# Nanobody variants against an NADH-dependent flavin reductase

An arginine on a strand of the NADH-dependent flavin reductase from Actinomycetes meets both CDR1 and CDR3 of the starting nanobody. The site also includes an acidic loop and a stretch of helix.

Target sequence: MVTALHMRKALGRFVSGVTIVTTAECEDNDSVHGMTANAFTSVSLDPPLVLVSTSTRAKMDSRIKECGRYGVSILACDQEPLSLHFAGAANQPDLVRFVWRKGVPLLEGALVHLACTVVDSHPAGDHTLHVGRVDQLWYDDGNPLVFYTGSFRSLELLGRDDHMGF

Starting nanobody: EVKLVESGGGLVQPGGSLRLSCAASGFTYTPYYMAWYRQTPGKQRDLVADIKLAGYTKYGDSVKGRFTISRDNTKNTVYLQMNSLKPEDTAVYYCTAKDVDYSPSDSRGRSWGQGTQVTVSS

The two are predicted to dock like this:
Amino acid sequence: MVTALHMRKALGRFVSGVTIVTTAECEDNDSVHGMTANAFTSVSLDPPLVLVSTSTRAKMDSRIKECGRYGVSILACDQEPLSLHFAGAANQPDLVRFVWRKGVPLLEGALVHLACTVVDSHPAGDHTLHVGRVDQLWYDDGNPLVFYTGSFRSLELLGRDDHMGF
Amino acid sequence: EVKLVESGGGLVQPGGSLRLSCAASGFTYTPYYMAWYRQTPGKQRDLVADIKLAGYTKYGDSVKGRFTISRDNTKNTVYLQMNSLKPEDTAVYYCTAKDVDYSPSDSRGRSWGQGTQVTVSS
């Protein structure tokens, strides 16, 4: 029998970035709902589609359904405090600054902003899969915040043997 | 130019049915939000029903169970099936749609049709 614990241990070996999924009814910072998530993937290039999976028990799930739009902010390596804040593990409201793109809130300082319209939502066990069309994107250079085996990590370049003066 | 054209209004007896249609044109993208509102003289427009691009709906309490909103995204058209009509449903019904450039409640991205009269009387 596959337990939830075994599932998390196995899936934790699949390294991921960290996202903050956001939505808002109006362009007002106080109306923004956000949740830390790593259940994010690309789906299609044409049309440009992504997917976010949210627990049906999370408030974000009903908020995405009601608003019909969501933002995805792919976090930079120095944004672990934001990840903890939106996961409810630490209260860091002074770090939260939004950039608004096509009426969708996104986190300042992230490597990537995706402003999405929900085109389909599919029940899948205890989650909903929200397929979003990317209406606007923005990205910058930098190192990502990484999630691996339940811990935050950073990327490191692999060693190379092409150095002559070791 | 954005344009919303309502049709299907008219005079109907209590207990009757009507089907409203609203065709949207001039939007750059399929509107992610479309809705029906209604207004009686001297009052604010009230939400009757809305529908998002993925098909999620919301209804006003007074119409839940009697009215059904639907949309055809290939025609950019929203419909309102109104069953079991009551005199209290008498109003001008307005179609509205929201462009992707603005948040759901932002007035700047909301466009309105001209309205269609629904009258329920014996």
């Amino acid at each position: 029998m596959v337990t939830a614990l075994h599932m998390r241990k196995a899936l934790g070996r699949f390294v991921s970035g960290v996202t903050i999924v956001t939505t808002a009814e109006c362009e007002d910072n106080d109306s923004v709902h956000g949740m830390t998530a790593n259940a994010f993937t690309s789906v299609s290039l044409d049309p440009p589609l992504v997917l976010v999976s949210t627990s049906t028990r999370a408030k974000m799930d009903s908020r995405i359904k009601e608003c019909g739009r969501y933002g995805v902010s792919i976090l930079a390596c120095d944004q672990e405090p934001l990840s903890l804040h939106f996961a409810g593990a630490a209260n860091q409201p002074d770090l939260v600054r939004f950039v608004w793109r096509k009426g969708v809130p996104l986190l300042e300082g992230a490597l990537v902003h995706l402003a999405c319209t929900v085109v389909d939502s599919h029940p899948a066990g205890d989650h909903t899969l929200h397929v979003g069309r990317v209406d606007q994107l923005w990205y910058d250079d930098g190192n990502p915040l990484v999630f691996y085996t339940g811990s935050f990590r950073s990327l490191e370049l692999l060693g190379r043997d092409d150095h002559m003066g070791f | 130019e954005v344009k919303l054209v309502e049709s299907g209004g008219g005079l109907v007896q209590p207990g009757g049915s009507l089907r409203l249609s609203c065709a949207a044109s001039g939007f750059t993208y399929t509107p992610y939000y479309m809705a029906w509102y209604r207004q009686t003289p001297g009052k604010q427009r009230d939400l009757v029903a809305d529908i998002k691009l993925a098909g999620y709906t919301k209804y006003g309490d007074s119409v839940k169970g009697r009215f059904t909103i639907s949309r055809d995204n290939t025609k950019n058209t929203v419909y309102l099936q109104m069953n079991s009509l009551k005199p209290e449903d008498t109003a001008v019904y307005y179609c509205t749609a929201k462009d992707v450039d603005y948040s759901p409640s932002d007035s700047r991205g909301r466009s309105w049709g001209q309205g269609t009269q629904v009258t329920v009387s014996s």

All structures are computed, and every statement about binding rests on a prediction of the interface, not a measurement. Numbering is sequential along each chain, and residues belong to the nanobody unless marked as the target's. Each round mutates the baseline, the best design so far, and its mutations carry forward only where stated.

## Round 1: Lys52Gln and Pro104Asn

In CDR2, Lys52 rests against target Glu66; in CDR3, Pro104 contacts target Glu25 and Cys67. For this variant, predicted binding deteriorates sharply. Its placement is uncertain, so new contacts are unknown. Losing a positive charge near a glutamate, or proline's rigidity, could be responsible.

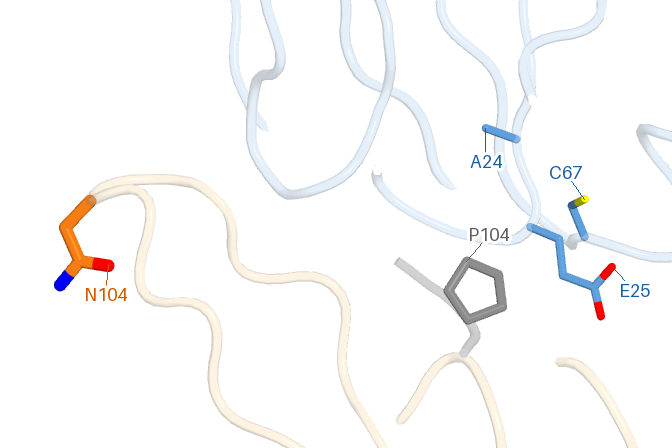
Pro104Asn is overlaid on the baseline pose, with the old side chain gray, the new one orange and target Ala24, Glu25 and Cys67 blue. Here and below, any dashes link polar atoms that lie close in one sampled model; the description keeps to bonds found in a majority of the models.

## Round 2: Val100Glu and Ser105Ile

In CDR3, the Val100 backbone hydrogen-bonds to target Arg69, and Ser105 to the backbone of target Glu25. The pair leaves the nanobody a much weaker predicted binder, without a reliable pose. Isoleucine lacks serine's hydroxyl, and glutamate may be unwelcome at this acid-rich site.

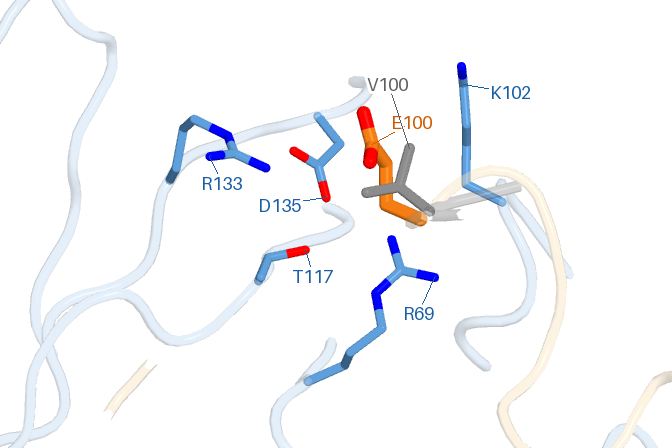
Val100Glu is shown with target Arg69, Lys102 and Asp135.

## Round 3: Tyr32Asp and Tyr56Trp

Tyr32 in CDR1 lies against target Arg69, and Tyr56 in CDR2 against target Lys65. The change greatly decreases computed affinity, and no dependable complex emerges. Aspartate could pair with arginine but presumably cannot replace a ring's broad surface, while tryptophan may be too bulky.

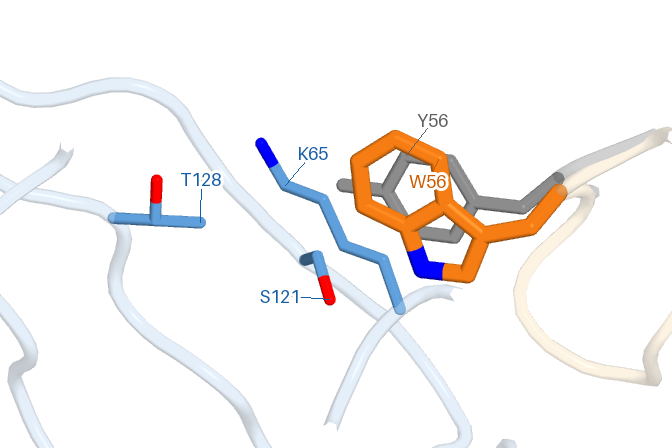
Tyr56Trp is overlaid on the baseline pose with target Lys65, Ser121 and Thr128.

## Round 4: Tyr29Asn and Tyr56Asn

Tyr29 in CDR1 grazes target Arg133, while Tyr56 contacts Lys65 on the target's helix. Per the model, these mutations probably impair recognition severely. The binding mode is unresolved, but asparagine plausibly covers long, basic side chains less well than tyrosine does.

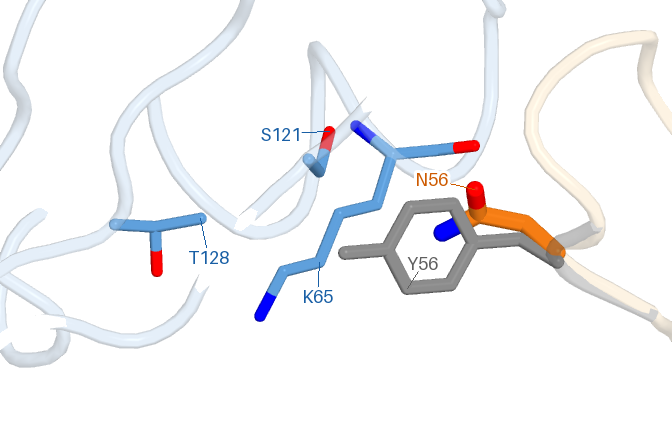
Tyr56Asn is superimposed on the baseline with target Lys65, Ser121 and Thr128.

## Round 5: Ala54Ile and Tyr102Asp

Ala54 in CDR2 sits against target Val118 and Asp120; Tyr102 in CDR3 skims target Arg69, Lys102 and Gly103. In this variant, predicted recognition is poorer than in the baseline. No new contacts can be assigned, though a branched isoleucine may crowd the target's strand.

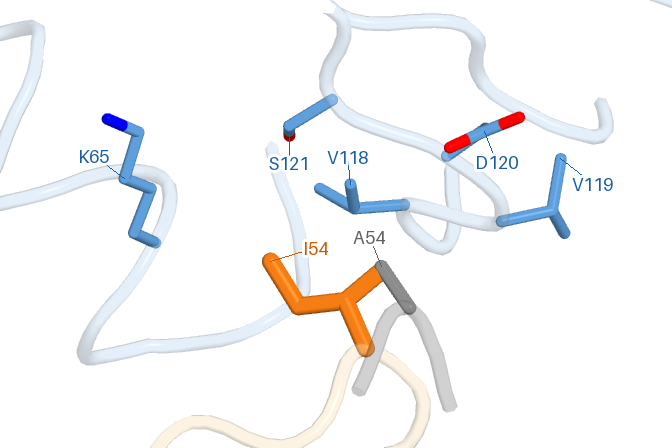
Ala54Ile appears with target Val118, Val119 and Asp120.

## Round 6: Lys52Arg, Tyr56Phe, Tyr102Gly and Ser103Arg

Lys52 and Tyr56 meet the target's helix, and Tyr102 makes only glancing contact. Ser103 touches target Cys26 and hydrogen-bonds to the backbone of target Gly103. The combined effect is a much lower predicted affinity, with no settled pose. Glycine may loosen CDR3, but the four effects cannot be separated.

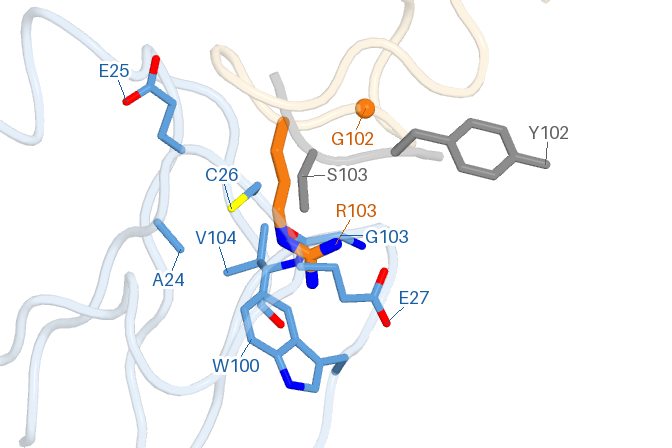
Ser103Arg and Tyr102Gly are overlaid on the baseline pose with target Cys26, Trp100 and Gly103.

## Round 7: Ser103Met and Pro104Tyr

Ser103 contacts target Cys26 and Gly103, and Pro104 target Glu25 and Cys67. For this variant, modelled binding deteriorates markedly, and its position is unclear. Losing the serine's hydrogen bond along with the proline's backbone restraint may disturb the loop.

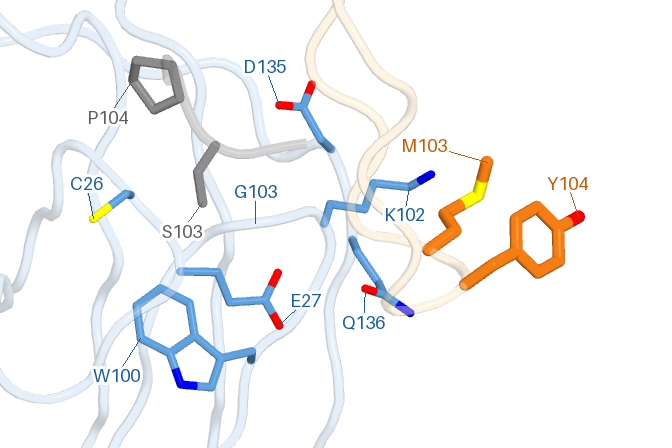
Ser103Met and Pro104Tyr are superimposed on the baseline with target Cys26, Glu27 and Gly103.

## Round 8: Tyr32Val and Arg108Pro

Tyr32 leans on target Arg69, and Arg108 in CDR3 forms a salt bridge with target Glu27. The mutations leave a far weaker predicted binder that cannot be placed reliably. Loss of the ring, loss of the charge or a proline-induced kink could each contribute.

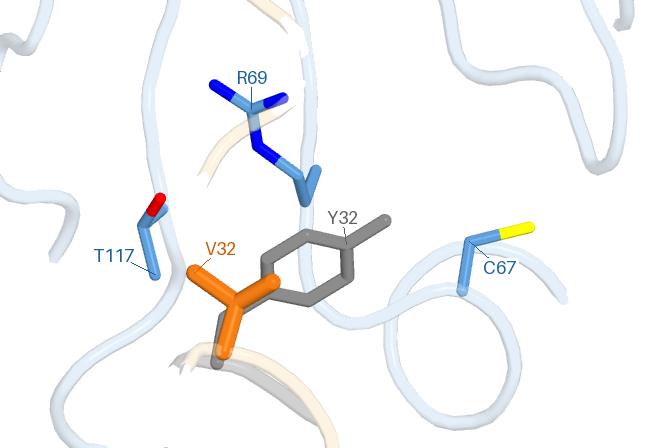
Tyr32Val is overlaid on the baseline pose with target Cys67, Arg69 and Thr117.

## Round 9: Tyr56Trp and Asp101Glu

Tyr56 contacts target Lys65, and Asp101 in CDR3 forms a salt bridge with target Lys102. The change sharply decreases expected affinity, leaving the contacts undefined. Because glutamate preserves the charge, the tryptophan, also present in round 3, is the likelier cause.

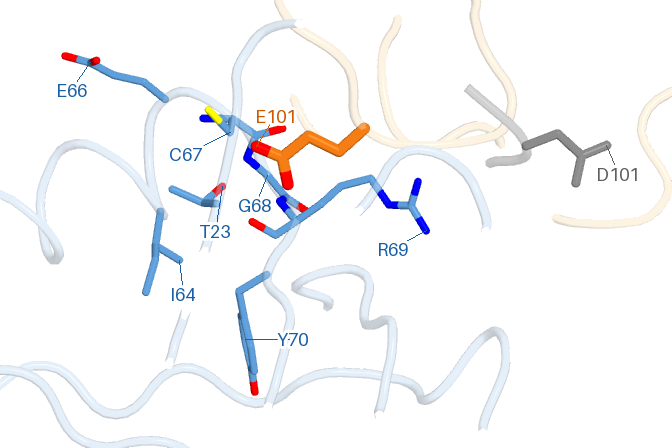
Asp101Glu is superimposed on the baseline with target Glu66, Cys67 and Arg69.

## Round 10: Asp101Glu and Tyr102Thr

Asp101 pairs with target Lys102, while Tyr102 brushes target Arg69, Lys102 and Gly103. Per the model, these mutations probably enhance recognition, and both enter the baseline.

Glu101 keeps the salt bridge, and Thr102 has no persistent partner, so the contacts do not explain the gain. The tolerance of glutamate here adds to the suspicion on Tyr56Trp in round 9.

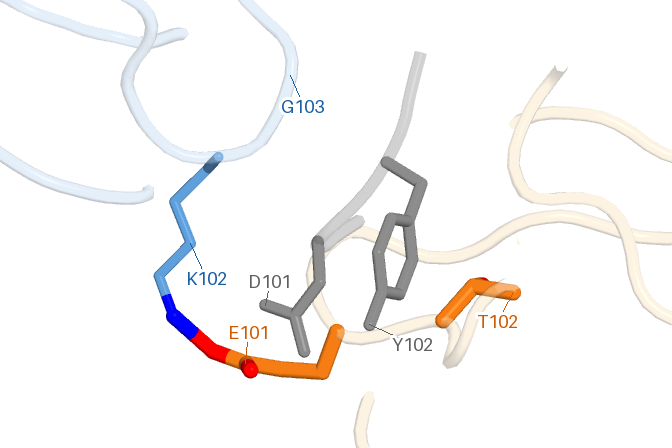
Asp101Glu and Tyr102Thr are shown with target Lys102 and Gly103.

## Round 11: Lys58Tyr and Glu101Ile

Lys58 in CDR2 makes no consistent contact, whereas Glu101 pairs with target Lys102. In this variant, computed recognition is far poorer than in the baseline, and no clear pose forms. Isoleucine cannot make the salt bridge, a likely cost, although Lys58Tyr may contribute.

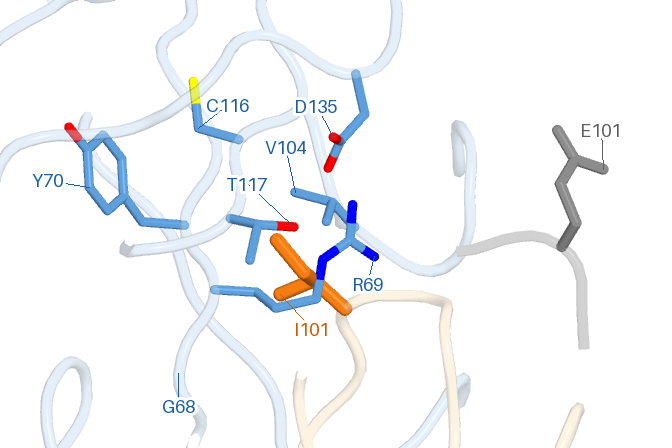
Glu101Ile is overlaid on the baseline pose with target Arg69, Thr117 and Asp135.

## Round 12: Leu53Ser, Tyr56Arg, Val100Leu and Arg108Lys

Tyr56 now contacts target Lys65 and Ser121, and Val100 target Arg69 and Asp135. Leu53 grazes the target's strands around Val119, and Arg108 grazes target Cys26. Together the mutations lower predicted affinity steeply and leave the complex unresolved. Repulsion between Arg56 and target Lys65 is one possible reason.

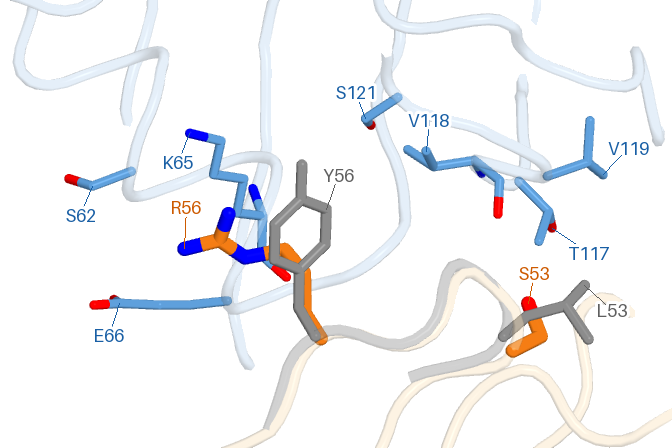
Tyr56Arg and Leu53Ser are superimposed on the baseline with target Lys65, Val119 and Ser121.

## Round 13: Tyr32Trp and Tyr56Met

Tyr32 lies against target Arg69 and Thr117, and Tyr56 against target Lys65 and Ser121. For this variant, predicted binding deteriorates greatly, with no trustworthy geometry. Both replacements offer nonpolar surface, which suggests that tyrosine's shape or hydroxyl matters in at least one position.

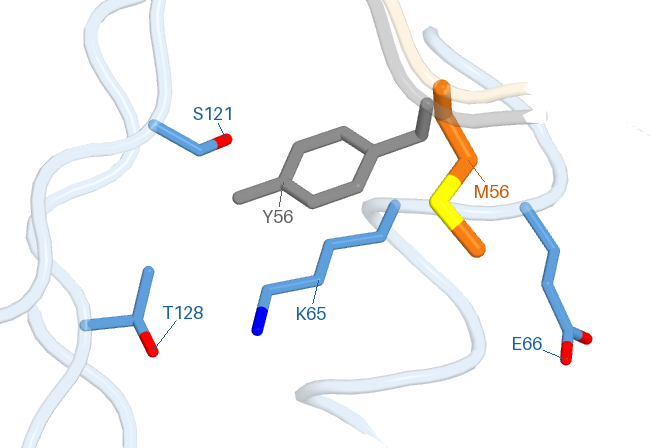
Tyr56Met appears with target Lys65, Glu66 and Ser121.

## Round 14: Val100Pro and Glu101Asp

Val100 touches target Arg69 and Asp135, and Glu101 pairs with target Lys102. The mutations leave the nanobody a stronger predicted binder, and both carry forward.

Pro100 keeps valine's partners and adds target Lys102, while the restored Asp101 retains the salt bridge. Elsewhere, Tyr29 settles against target Arg133. Proline may steady a useful loop shape, though its effect is not isolated.

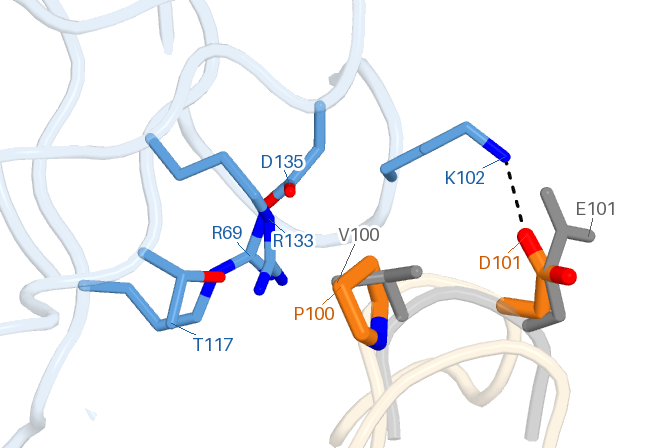
Val100Pro and Glu101Asp are shown with target Arg69, Lys102 and Asp135.

## Round 15: Tyr29Gly and Tyr56Trp

Tyr29 rests on target Arg133, and Tyr56 on target Lys65 and Ser121. The change greatly decreases modelled affinity, and the placement is doubtful. Glycine removes the contacting side chain altogether, and tryptophan may again fit poorly beside the helix.

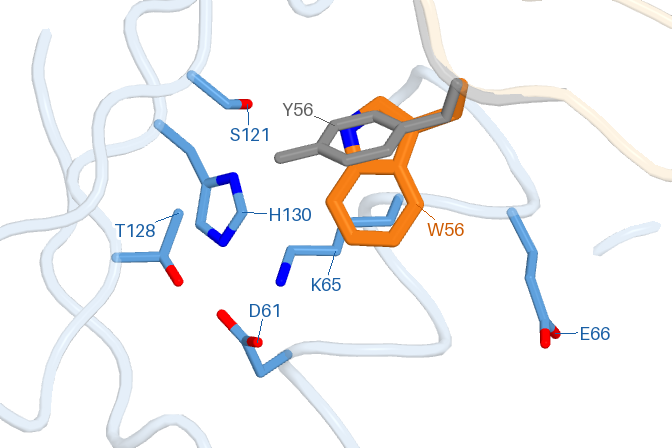
Tyr56Trp is overlaid on the baseline pose with target Lys65, Ser121 and His130.

## Round 16: Tyr32Phe and Ala54Leu

Tyr32 contacts target Arg69 and Thr117, and Ala54 contacts target Asp120. Per the model, the pair probably impairs recognition severely, yielding no convincing pose. As in round 5, a larger residue at position 54 may lack room, though the missing hydroxyl could also matter.

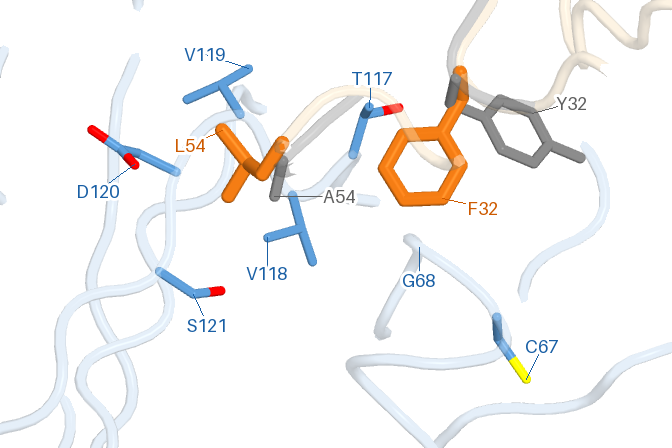
Tyr32Phe and Ala54Leu are superimposed on the baseline with target Thr117, Val118 and Asp120.

## Round 17: Pro100Leu, Thr102Tyr, Ser103Arg and Ser107Pro

Pro100 touches target Arg69, Lys102 and Asp135; the other three CDR3 residues have no lasting contacts. In this variant, predicted recognition is improved over the baseline, and all four mutations are kept.

The pose shifts. Leu100 lies against target Lys102, and its backbone hydrogen-bonds to target Arg69 and Gly103. Arg103 meets target Asp30 and Trp100, an acidic and aromatic setting that plausibly suits arginine. Tyr102 only skims target Gly103, and Pro107 has no regular partner.

Elsewhere, Lys52 gains a hydrogen bond to the backbone of target Glu66, and Lys58 a salt bridge with target Glu27. These gains may outweigh Asp50 approaching that same Glu27 and Tyr32 leaving target Thr117. Arg103 and Leu100 also occur in the losing variants of rounds 6 and 12, respectively, so neither guarantees a gain.

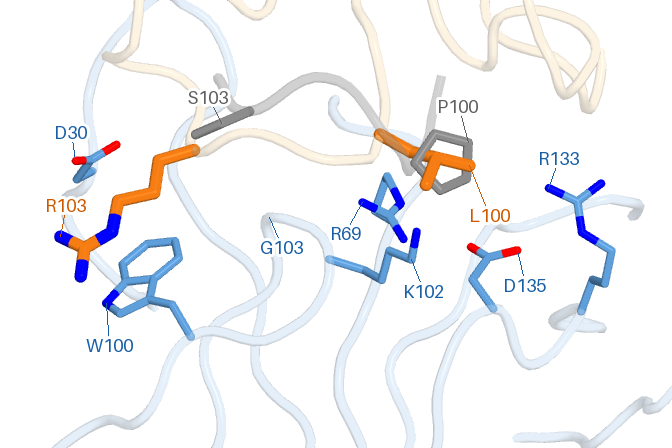
Pro100Leu and Ser103Arg appear with target Asp30, Arg69, Trp100, Lys102 and Gly103.

## Round 18: Tyr56Thr and Arg103Tyr

Tyr56 contacts target Lys65 and Ser121, and Arg103 target Asp30 and Trp100. The effect is a far lower predicted affinity, with no assignable contacts. Threonine probably lacks the ring's reach, and Tyr103 offers no positive charge to target Asp30.

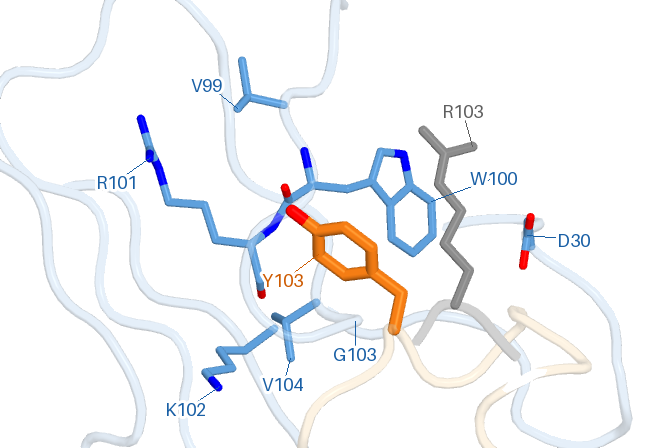
Arg103Tyr is overlaid on the baseline pose with target Asp30 and Trp100.

## The resulting design

The best design comes from round 17: EVKLVESGGGLVQPGGSLRLSCAASGFTYTPYYMAWYRQTPGKQRDLVADIKLAGYTKYGDSVKGRFTISRDNTKNTVYLQMNSLKPEDTAVYYCTAKDLDYRPSDPRGRSWGQGTQVTVSS

It differs from the start by Val100Leu, Ser103Arg and Ser107Pro, with positions 101 and 102 back at their starting residues. Its predicted binding is far better than the start's, and the modelled interface carries moderate confidence.

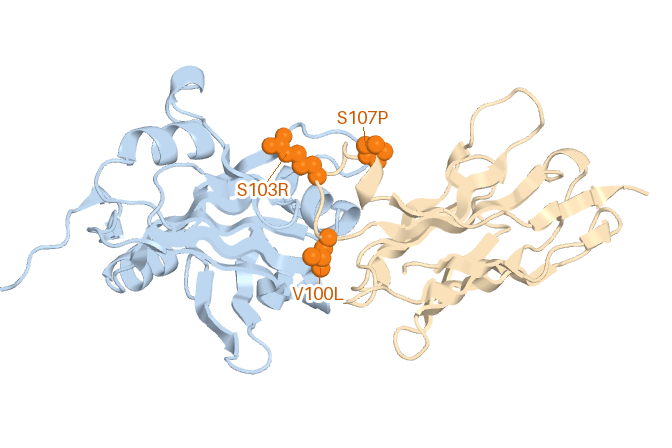
The final complex shows the target in pale blue and the nanobody in pale orange, with side chains that differ from the start as orange spheres.

## What the target wants from a binder

In CDR1 and CDR2, the predictions favor Tyr32 against target Arg69, Tyr56 against target Lys65 and Ser121, and a nonpolar Leu53 and small Ala54 along the target's strand from Val118 to Asp120. Lysines supply polar links: Lys52 and Lys58 to target Glu66 and Glu27, and Lys98 of CDR3 to the backbone of target Cys26.

Further along CDR3, they favor a nonpolar residue at 100 and an acid at 101, either aspartate or glutamate, facing target Lys102. In the final pose, Arg103 lies against target Asp30 and Trp100, Pro104 contacts target Ala24 and Cys26, and Ser105 hydrogen-bonds to target Asp30.

Because no mutation is tested alone, these preferences are inferences. With that limit, the predictions argue against replacing Tyr32 or Tyr56, enlarging Ala54, placing an acid at 100, removing the charge at 101, or putting bulkier residues at 104 and 105.